# Mutations at the interface of a minibinder and a COQ10 START domain protein

The target was a coenzyme Q-binding protein COQ10 START domain-containing protein from Aspergillaceae, and the binder was a 90-residue minibinder.

Target sequence: MIETQVEIAAPPSKVREVLLDFSKYPEWHVSTFHLLKAKNSTKTLATLIPGDVICCGIDGMKFDAKITENSENLFQWQGPPVAGLVAGLHSFYILSTKDGSATILKQTEEFTGALAFLMGPSLLGRKLVGQYRRFNADLKRRVEELESKDGTAAGAYNT

Starting binder sequence: GLELSLKLQIYVEKLENGLYKATLEIYLSSKDEDKDDYQEFRMTIERESKDKDAELKFFKKIEKRVRKVFDKAAKQLSDANGNVNFKKVN

Structure prediction before any mutation:
């Protein structure tokens, strides 16, 4: 299990908006998440519902996954087993702090299957943890930059 | 139908600092045309050491385990679904 998190000085709705707008990723994120797209061209990441397909490219992994949750506090997909050998349940928890002015973004992944041992900390797992932490930091930087501009323009009352 | 592919490569290069970098490349994919479904796992594991033979031995153990797991899975799918195309590339 990979578990990473970061605190972002912005409300959860802003974090979710930036997370789900993949078209803007090249402006703030360099490498790990290089494809996130609704398979059905009439949908966006924001309009996906459980059972819908998301096309993912994450580092050297490319797959079509099924959305399991897409709510205000959780964006989650189940990667299918590659030949029944390895699959990941990937989660972005978007959790409000007590007053709603900040977010705990928690990114996790659970690996299953006969090749899940490749994701161990002495093999691929350490690299993935670092990559997910870097993504969290990039997202934090982007959201906080945007929120500081929007907050001053919008009166800055977050409850 | 279902198509499975596995490619495993091990190689070693000597670095300018006198260490050896051993690399294991893993490519695993499955394609199911009936479901319009494609998954790909393409990853590399790199290790640096003065002892290239120890790193090669370690990666050969991992390669053997991956190949054994893949062969078992391919056989089980072939037995359950009839013909399954699979490809080993080295």
């Amino acid at each position: 299990m990979i578990e990473t998190q970061v605190e972002i000085a912005a409300p959860p709705s802003k974090v979710r908006e930036v997370l789900l707008d993949f078209s803007k990723y090249p402006e703030w994120h360099v490498s790990t998440f290089h494809l996130l797209k609704a398979k059905n061209s009439t949908k966006t990441l924001a309009t996906l519902i459980p059972g819908d397909v998301i096309c993912c490219g994450i580092d050297g992994m490319k797959f079509d996954a099924k959305i399991t949750e897409n709510s205000e506090n959780l964006f989650q997909w189940q990667g299918p087993p590659v030949a029944g050998l390895v699959a990941g349940l990937h989660s972005f928890y978007i959790l409000s702090t007590k007053d709603g002015s900040a977010t705990i973004l928690k990114q996790t992944e659970e690996f299953t299957g006969a090749l899940a041992f490749l994701m161990g900390p002495s093999l691929l797992g350490r690299k993935l943890v670092g990559q997910y932490r870097r993504f969290n930091a990039d997202l934090k930087r982007r959201v906080e930059e945007l929120e500081s501009k929007d907050g001053t323009a919008a009166g800055a009352y977050n409850t | 139908g279902l198509e499975l592919s596995l490619k495993l490569q091990i190689y070693v290069e000597k670095l300018e600092n006198g260490l050896y970098k051993a690399t294991l490349e893993i490519y695993l994919s499955s394609k199911d045309e009936d479901k319009d479904d494609y998954q790909e796992f393409r990853m590399t594991i790199e290790r640096e050491s003065k002892d290239k033979d120890a790193e090669l031995k370690f990666f050969k153990k991992i390669e053997k385990r991956v190949r054994k797991v893949f062969d078992k899975a391919a056989k089980q799918l072939s037995d359950a679904n009839g013909n399954v195309n699979f490809k080993k590339v080295n």

The site was largely hydrophobic. Binder strand 3 paired with the target backbone at Gly60 and Lys62, while its Phe41, Met43 and Ile45 covered a surface formed by target Met61, Met119, Leu123 and Leu124. Binder helix 1 lay across target Ala114, Leu115, Phe117 and Leu118, and joined strands 1 and 2 around the target loop carrying Val82, Ala83 and Leu85.

All complexes were computed models, so both the contacts and the binding outcomes were predictions rather than measurements. Each step made one mutation in the template, the best design up to that point, and was compared with it.

## Strand 3 and the face of helix 1

The first step, Q39E, left predicted affinity about the same. Binder Gln39, on strand 3, rested against target Phe63, Pro80 and Val82, and glutamate did likewise. The two side chains have nearly the same shape, which apparently mattered more here than charge. The starting design remained the template.

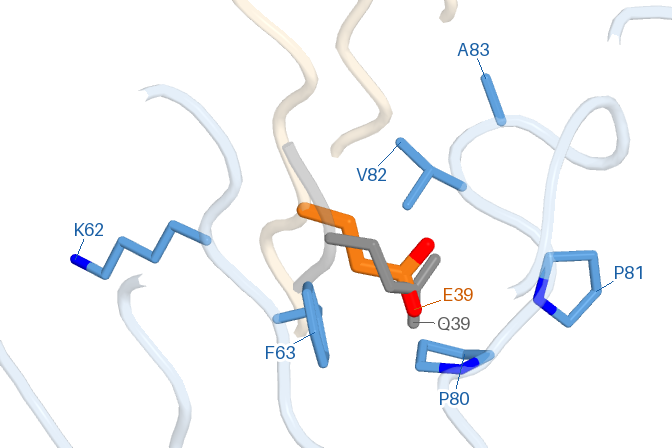
Q39E near target Phe63, Pro80 and Val82, with the old side chain in gray, the new one in orange and target residues in blue. Dashes in these pictures mark polar contacts in a single prediction; the text goes by what most predictions agree on, which may be fewer bonds.

With V66F, the design ranked far worse, and the mutation was dropped. Binder Val66, in helix 1, sat against target Leu115 and Leu118. Phenylalanine reached the same leucines, and binder Leu28 picked up a contact with target Ala83, so lost contacts did not explain the result. The ring was probably too bulky for a space that valine already filled.

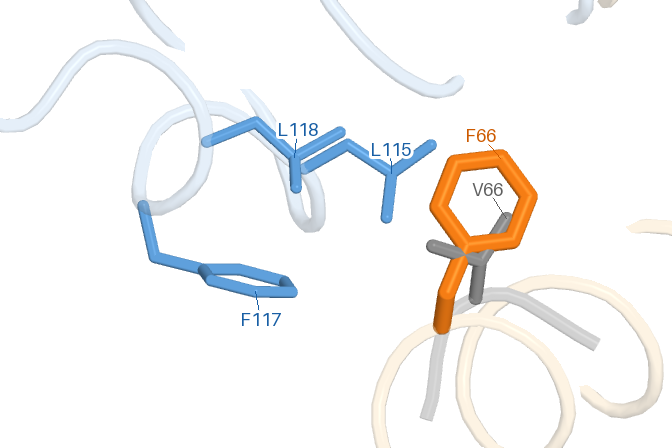
V66F beside target Leu115, Phe117 and Leu118.

D36R made no appreciable difference to the ranking. Binder Asp36, on strand 3, had formed a salt bridge with target Lys39, whereas arginine found no stable partner on the target. The bridge seemed to contribute little, as is common when water competes for charged groups. The template kept Asp36.

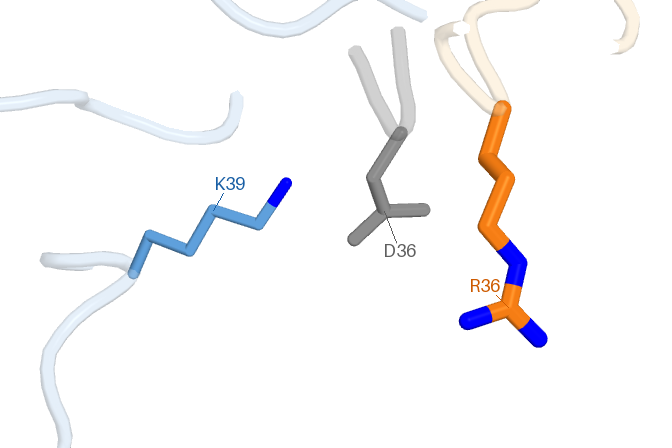
D36R shown with target Lys39.

After E40Q, the modelled interaction was about as strong as before, and the template stayed as it was. Both glutamate and glutamine at this strand 3 position lay against target Lys62 and shared a main-chain hydrogen bond with it. Removing the negative charge beside a lysine had no evident cost, suggesting that the position worked mainly through its backbone.

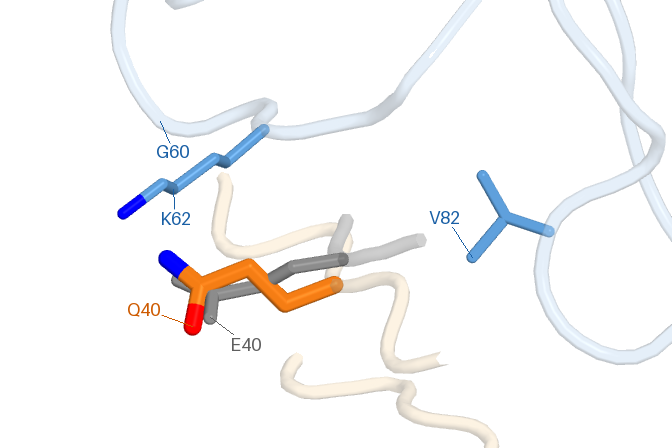
E40Q with target Gly60, Lys62 and Val82.

R65K ranked level with the template and was not adopted. In helix 1, binder Arg65 leaned on target Phe117, and lysine preserved that contact, plausibly because both residues offer an aliphatic stretch to the ring. A hydrogen bond also appeared between binder Thr44 and target Lys127, without a discernible benefit.

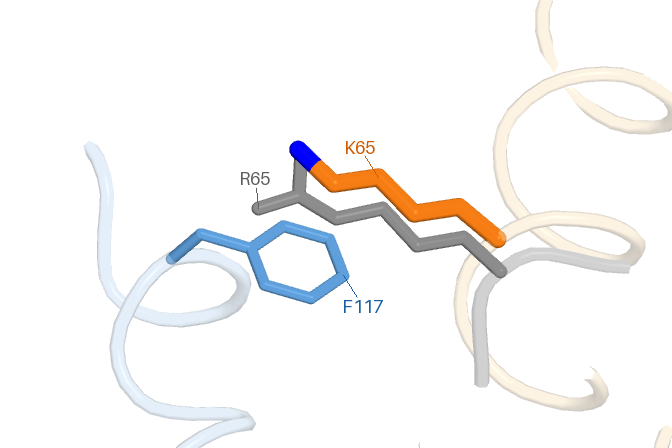
R65K next to target Phe117.

## Helix 1 opposite target Phe117 and Leu118

Predicted affinity fell with I62A. Binder Ile62 had only grazed target Phe117, Leu118 and Leu123, and alanine retained just the faint contact with Leu123. A new contact between binder Leu28 and target Ala83 did not compensate. Isoleucine, which stayed in the template, may have filled space at the interface or supported the helix against the binder's own sheet.

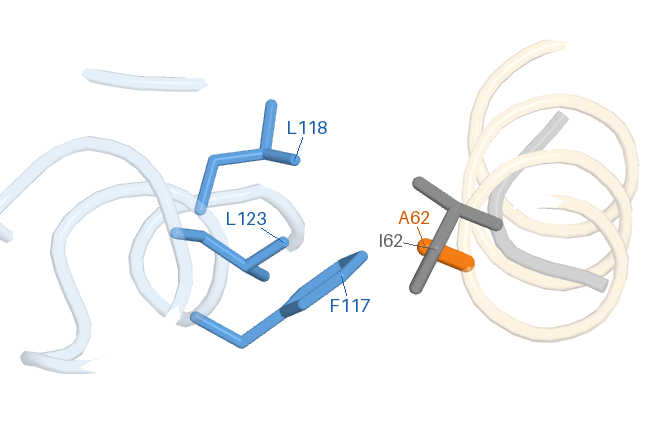
I62A facing target Phe117, Leu118 and Leu123.

I62L, at the same position, was predicted to bind about as tightly as the template. Leucine made fuller contact with target Phe117 and Leu118 than isoleucine had, but this brought no clear advantage and Ile62 was retained. Together with the alanine result, this suggested a need for hydrophobic bulk, with some freedom in its shape.

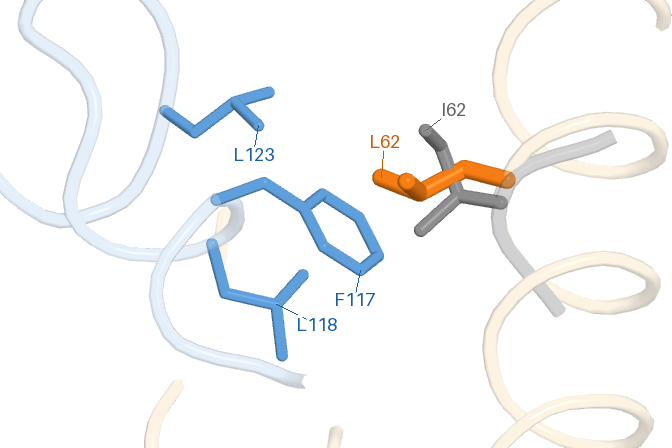
I62L facing target Phe117, Leu118 and Leu123.

## The target loops at Leu85 and Ser122 and the surface between them

The A73K design ranked better and became the template. Binder Ala73, in helix 1, had touched only target Leu85, while lysine extended to Gly84 as well. Elsewhere, binder Leu28 met target Ala83, and binder Gln39 formed a hydrogen bond to the backbone of that alanine. No salt bridge appeared, so the gain probably came from the longer side chain fitting along the loop.

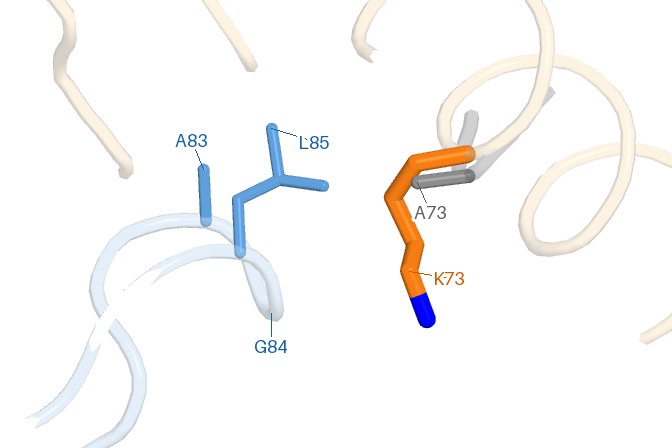
A73K at the target loop of Ala83, Gly84 and Leu85.

R47F weakened the modelled interaction and was discarded. Binder Arg47, on strand 3, had brushed target Ser122. Phenylalanine settled against target Arg126 instead, and binder Met43 lost its contact with target Gly60. An aromatic ring may have suited this polar margin less well than a flexible, charged side chain, or may have shifted the strand.

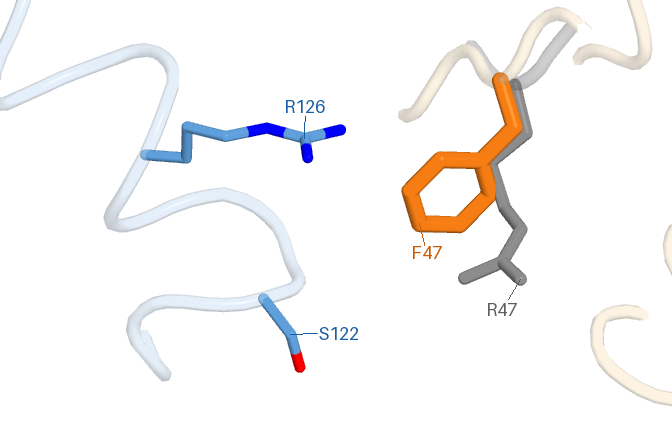
R47F with target Ser122 and Arg126.

Predicted affinity held steady with K73Y. Tyrosine kept the lysine's contacts with target Gly84 and Leu85 and added Ala83, while binder Leu28 lost touch with target Val82. That a neutral aromatic residue could stand in for lysine suggested that reach mattered more than positive charge. Lys73 remained in the template.

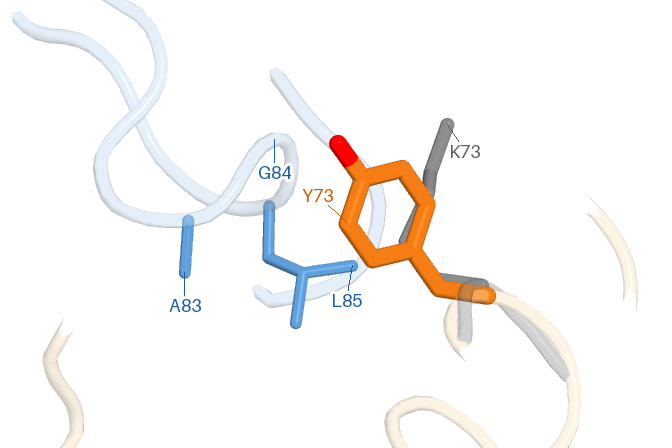
K73Y alongside target Ala83, Gly84 and Leu85.

The V66L design was predicted to bind more weakly, so Val66 was kept. Leucine touched target Phe117 in addition to Leu115 and Leu118, and binder Phe41 gained a contact with target Leu118. More extensive contact thus did not mean a better fit. As with phenylalanine, a side chain larger than valine probably crowded this part of the helix against the target.

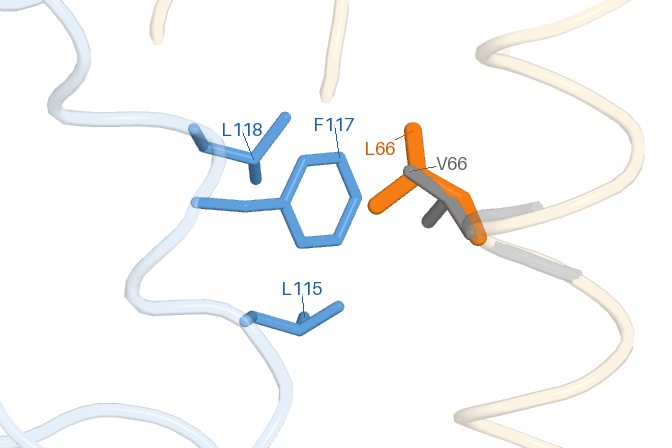
V66L beside target Leu115, Phe117 and Leu118.

K73R ranked about the same as the template and did not replace it. Arginine stayed against target Leu85 and traded the Gly84 contact for a hydrogen bond to the backbone of target Ala83. Binder Met43 and Ile62 also gained contacts with target Met61 and Phe117, respectively. Lysine, tyrosine and arginine appeared interchangeable here, consistent with a general preference for a long side chain.

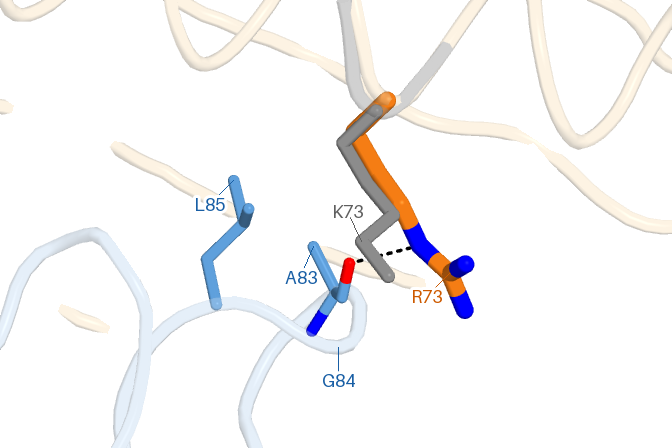
K73R alongside target Ala83, Gly84 and Leu85.

## The strand pairing and the adjoining hydrophobic surface

With R42D, predicted affinity rose, and the mutation joined A73K in the template. Like arginine, aspartate at this strand 3 position touched target Gly60 and shared a backbone hydrogen bond with it. Binder Met43 gained target Met61 and lost target Leu128, while binder Ile62 closed on target Phe117. The same gains had accompanied K73R without effect, so the contacts did not readily explain the outcome. The charge reversal may have suited target lysines in the region, such as Lys62 and Lys127, although no salt bridge formed.

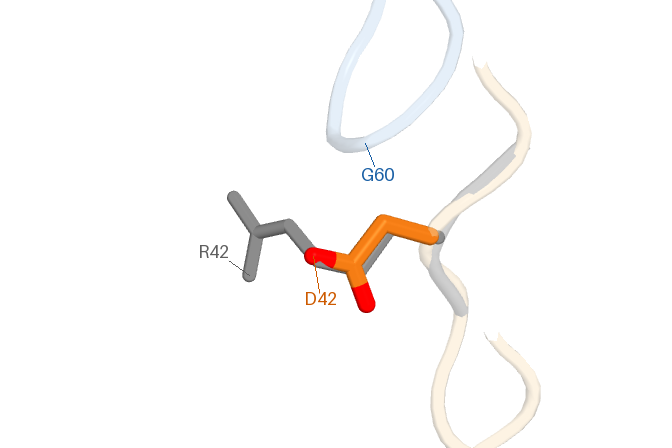
R42D opposite target Gly60.

T44A left the modelled interaction essentially unchanged. Binder Thr44, on strand 3, had made a backbone hydrogen bond to target Lys127, whereas alanine only skimmed target Leu124 and Lys127. Neither that bond nor the threonine hydroxyl seemed important. The template retained Thr44.

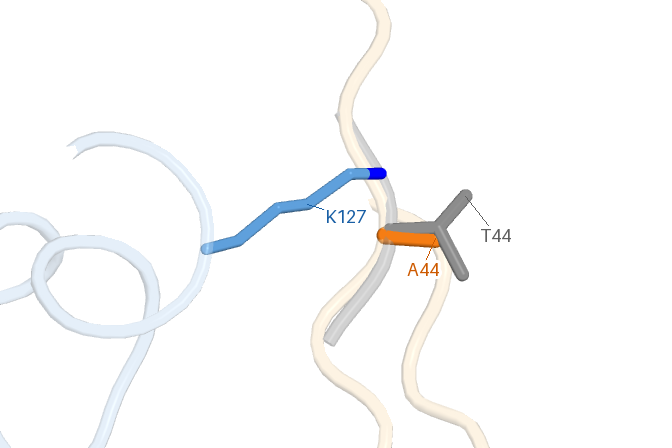
T44A near target Leu124 and Lys127.

E40P caused a large fall in predicted affinity and was rejected. Binder Glu40 had been hydrogen-bonded to target Lys62 through the main chain, but proline made no lasting contact with the target. The neighbouring binder Gln39 also lost its contact with target Val82 and its hydrogen bond to Ala83. Binder Phe41 and Met43 gained contacts with target Val82 and Leu118, respectively, and binder Asp37 no longer sat close to the like charge of target Asp64, yet these changes did not offset the loss. Proline lacks an amide hydrogen and restricts the backbone, so it most likely disrupted the strand pairing that glutamine had preserved.

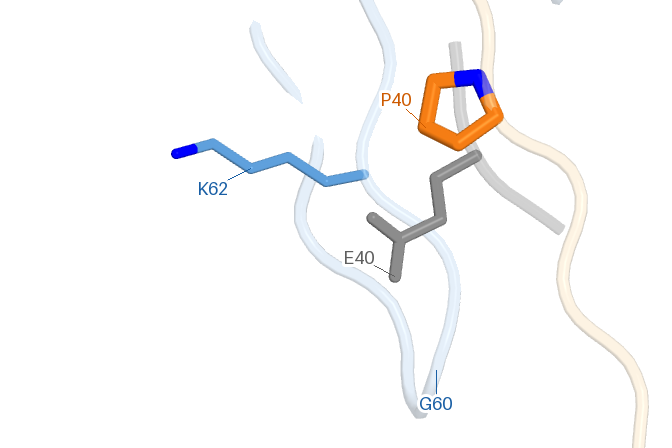
E40P opposite target Gly60 and Lys62.

I45F ranked worse, leaving Ile45 in place on binder strand 3. Both side chains lay against target Leu123 and Leu124, so the contacts gave no direct explanation. Isoleucine is β-branched and well suited to strands, and it may also have fitted the leucines more closely than a broad, flat ring could.

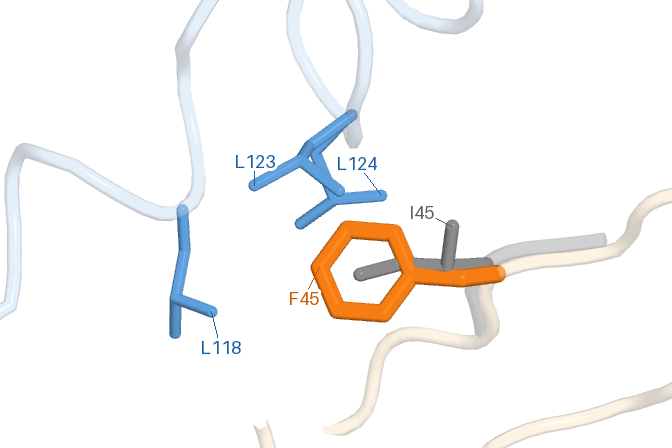
I45F with target Leu118, Leu123 and Leu124.

V66T was predicted to bind about as well as the template and was not carried forward. Threonine held the helix 1 contact with target Leu115 but not the one with Leu118. It is close to valine in size and branching, and it was tolerated where leucine and phenylalanine were not. Compact shape therefore appeared to count for more than hydrophobicity at this position.

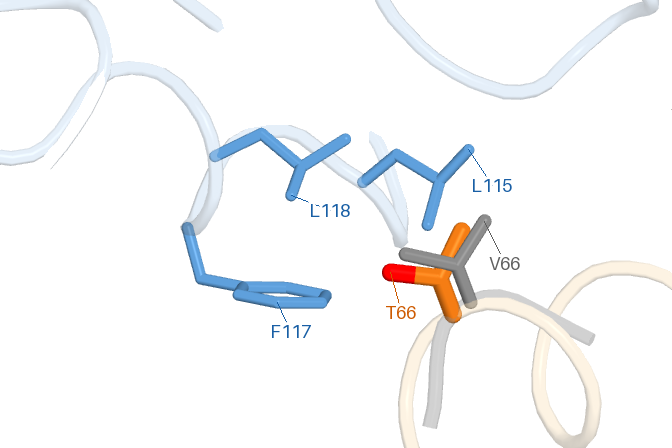
V66T beside target Leu115, Phe117 and Leu118.

## The whole interface

The best design was A73K/R42D. It ranked far better than the starting binder, and its interface was predicted with confidence.

Final binder sequence: GLELSLKLQIYVEKLENGLYKATLEIYLSSKDEDKDDYQEFDMTIERESKDKDAELKFFKKIEKRVRKVFDKKAKQLSDANGNVNFKKVN

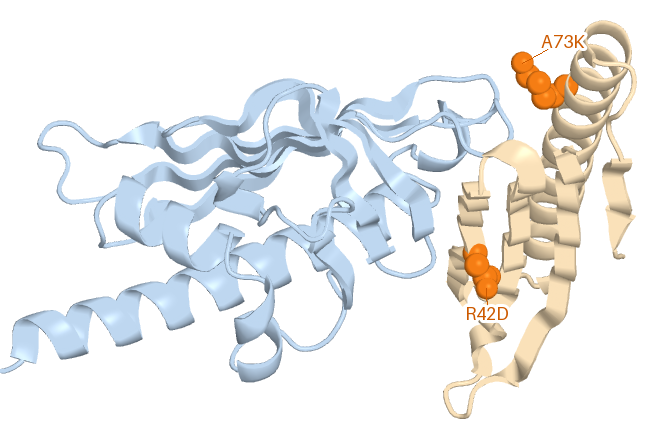
The whole A73K/R42D complex, with the target in pale blue, the binder in pale orange and the mutated side chains as orange spheres.

The predictions favored a binder that paired strand 3 with target Lys62 and Gly60 through the backbone of positions 40 and 42. Position 40 accepted glutamate or glutamine, and position 42 did better with aspartate than arginine. Beside this pairing, the target surface from Leu115 to Leu124 was best matched by isoleucine at binder position 45, isoleucine or leucine at 62, and a compact valine or threonine at 66. At the target's Gly84 and Leu85, the models preferred a long side chain at binder position 73, whether lysine, arginine or tyrosine. Binder Leu28, Phe41, Met43 and Val69 supplied further hydrophobic contact but were not tested by mutation.

The salt bridge at binder position 36 and the hydrogen bond at 44 appeared dispensable, and positions 39 and 65 tolerated similarly shaped replacements. The changes to avoid, according to the predictions, were above all proline at 40 and phenylalanine at 66, followed by leucine at 66, phenylalanine at 45 or 47, and truncation to alanine at 62.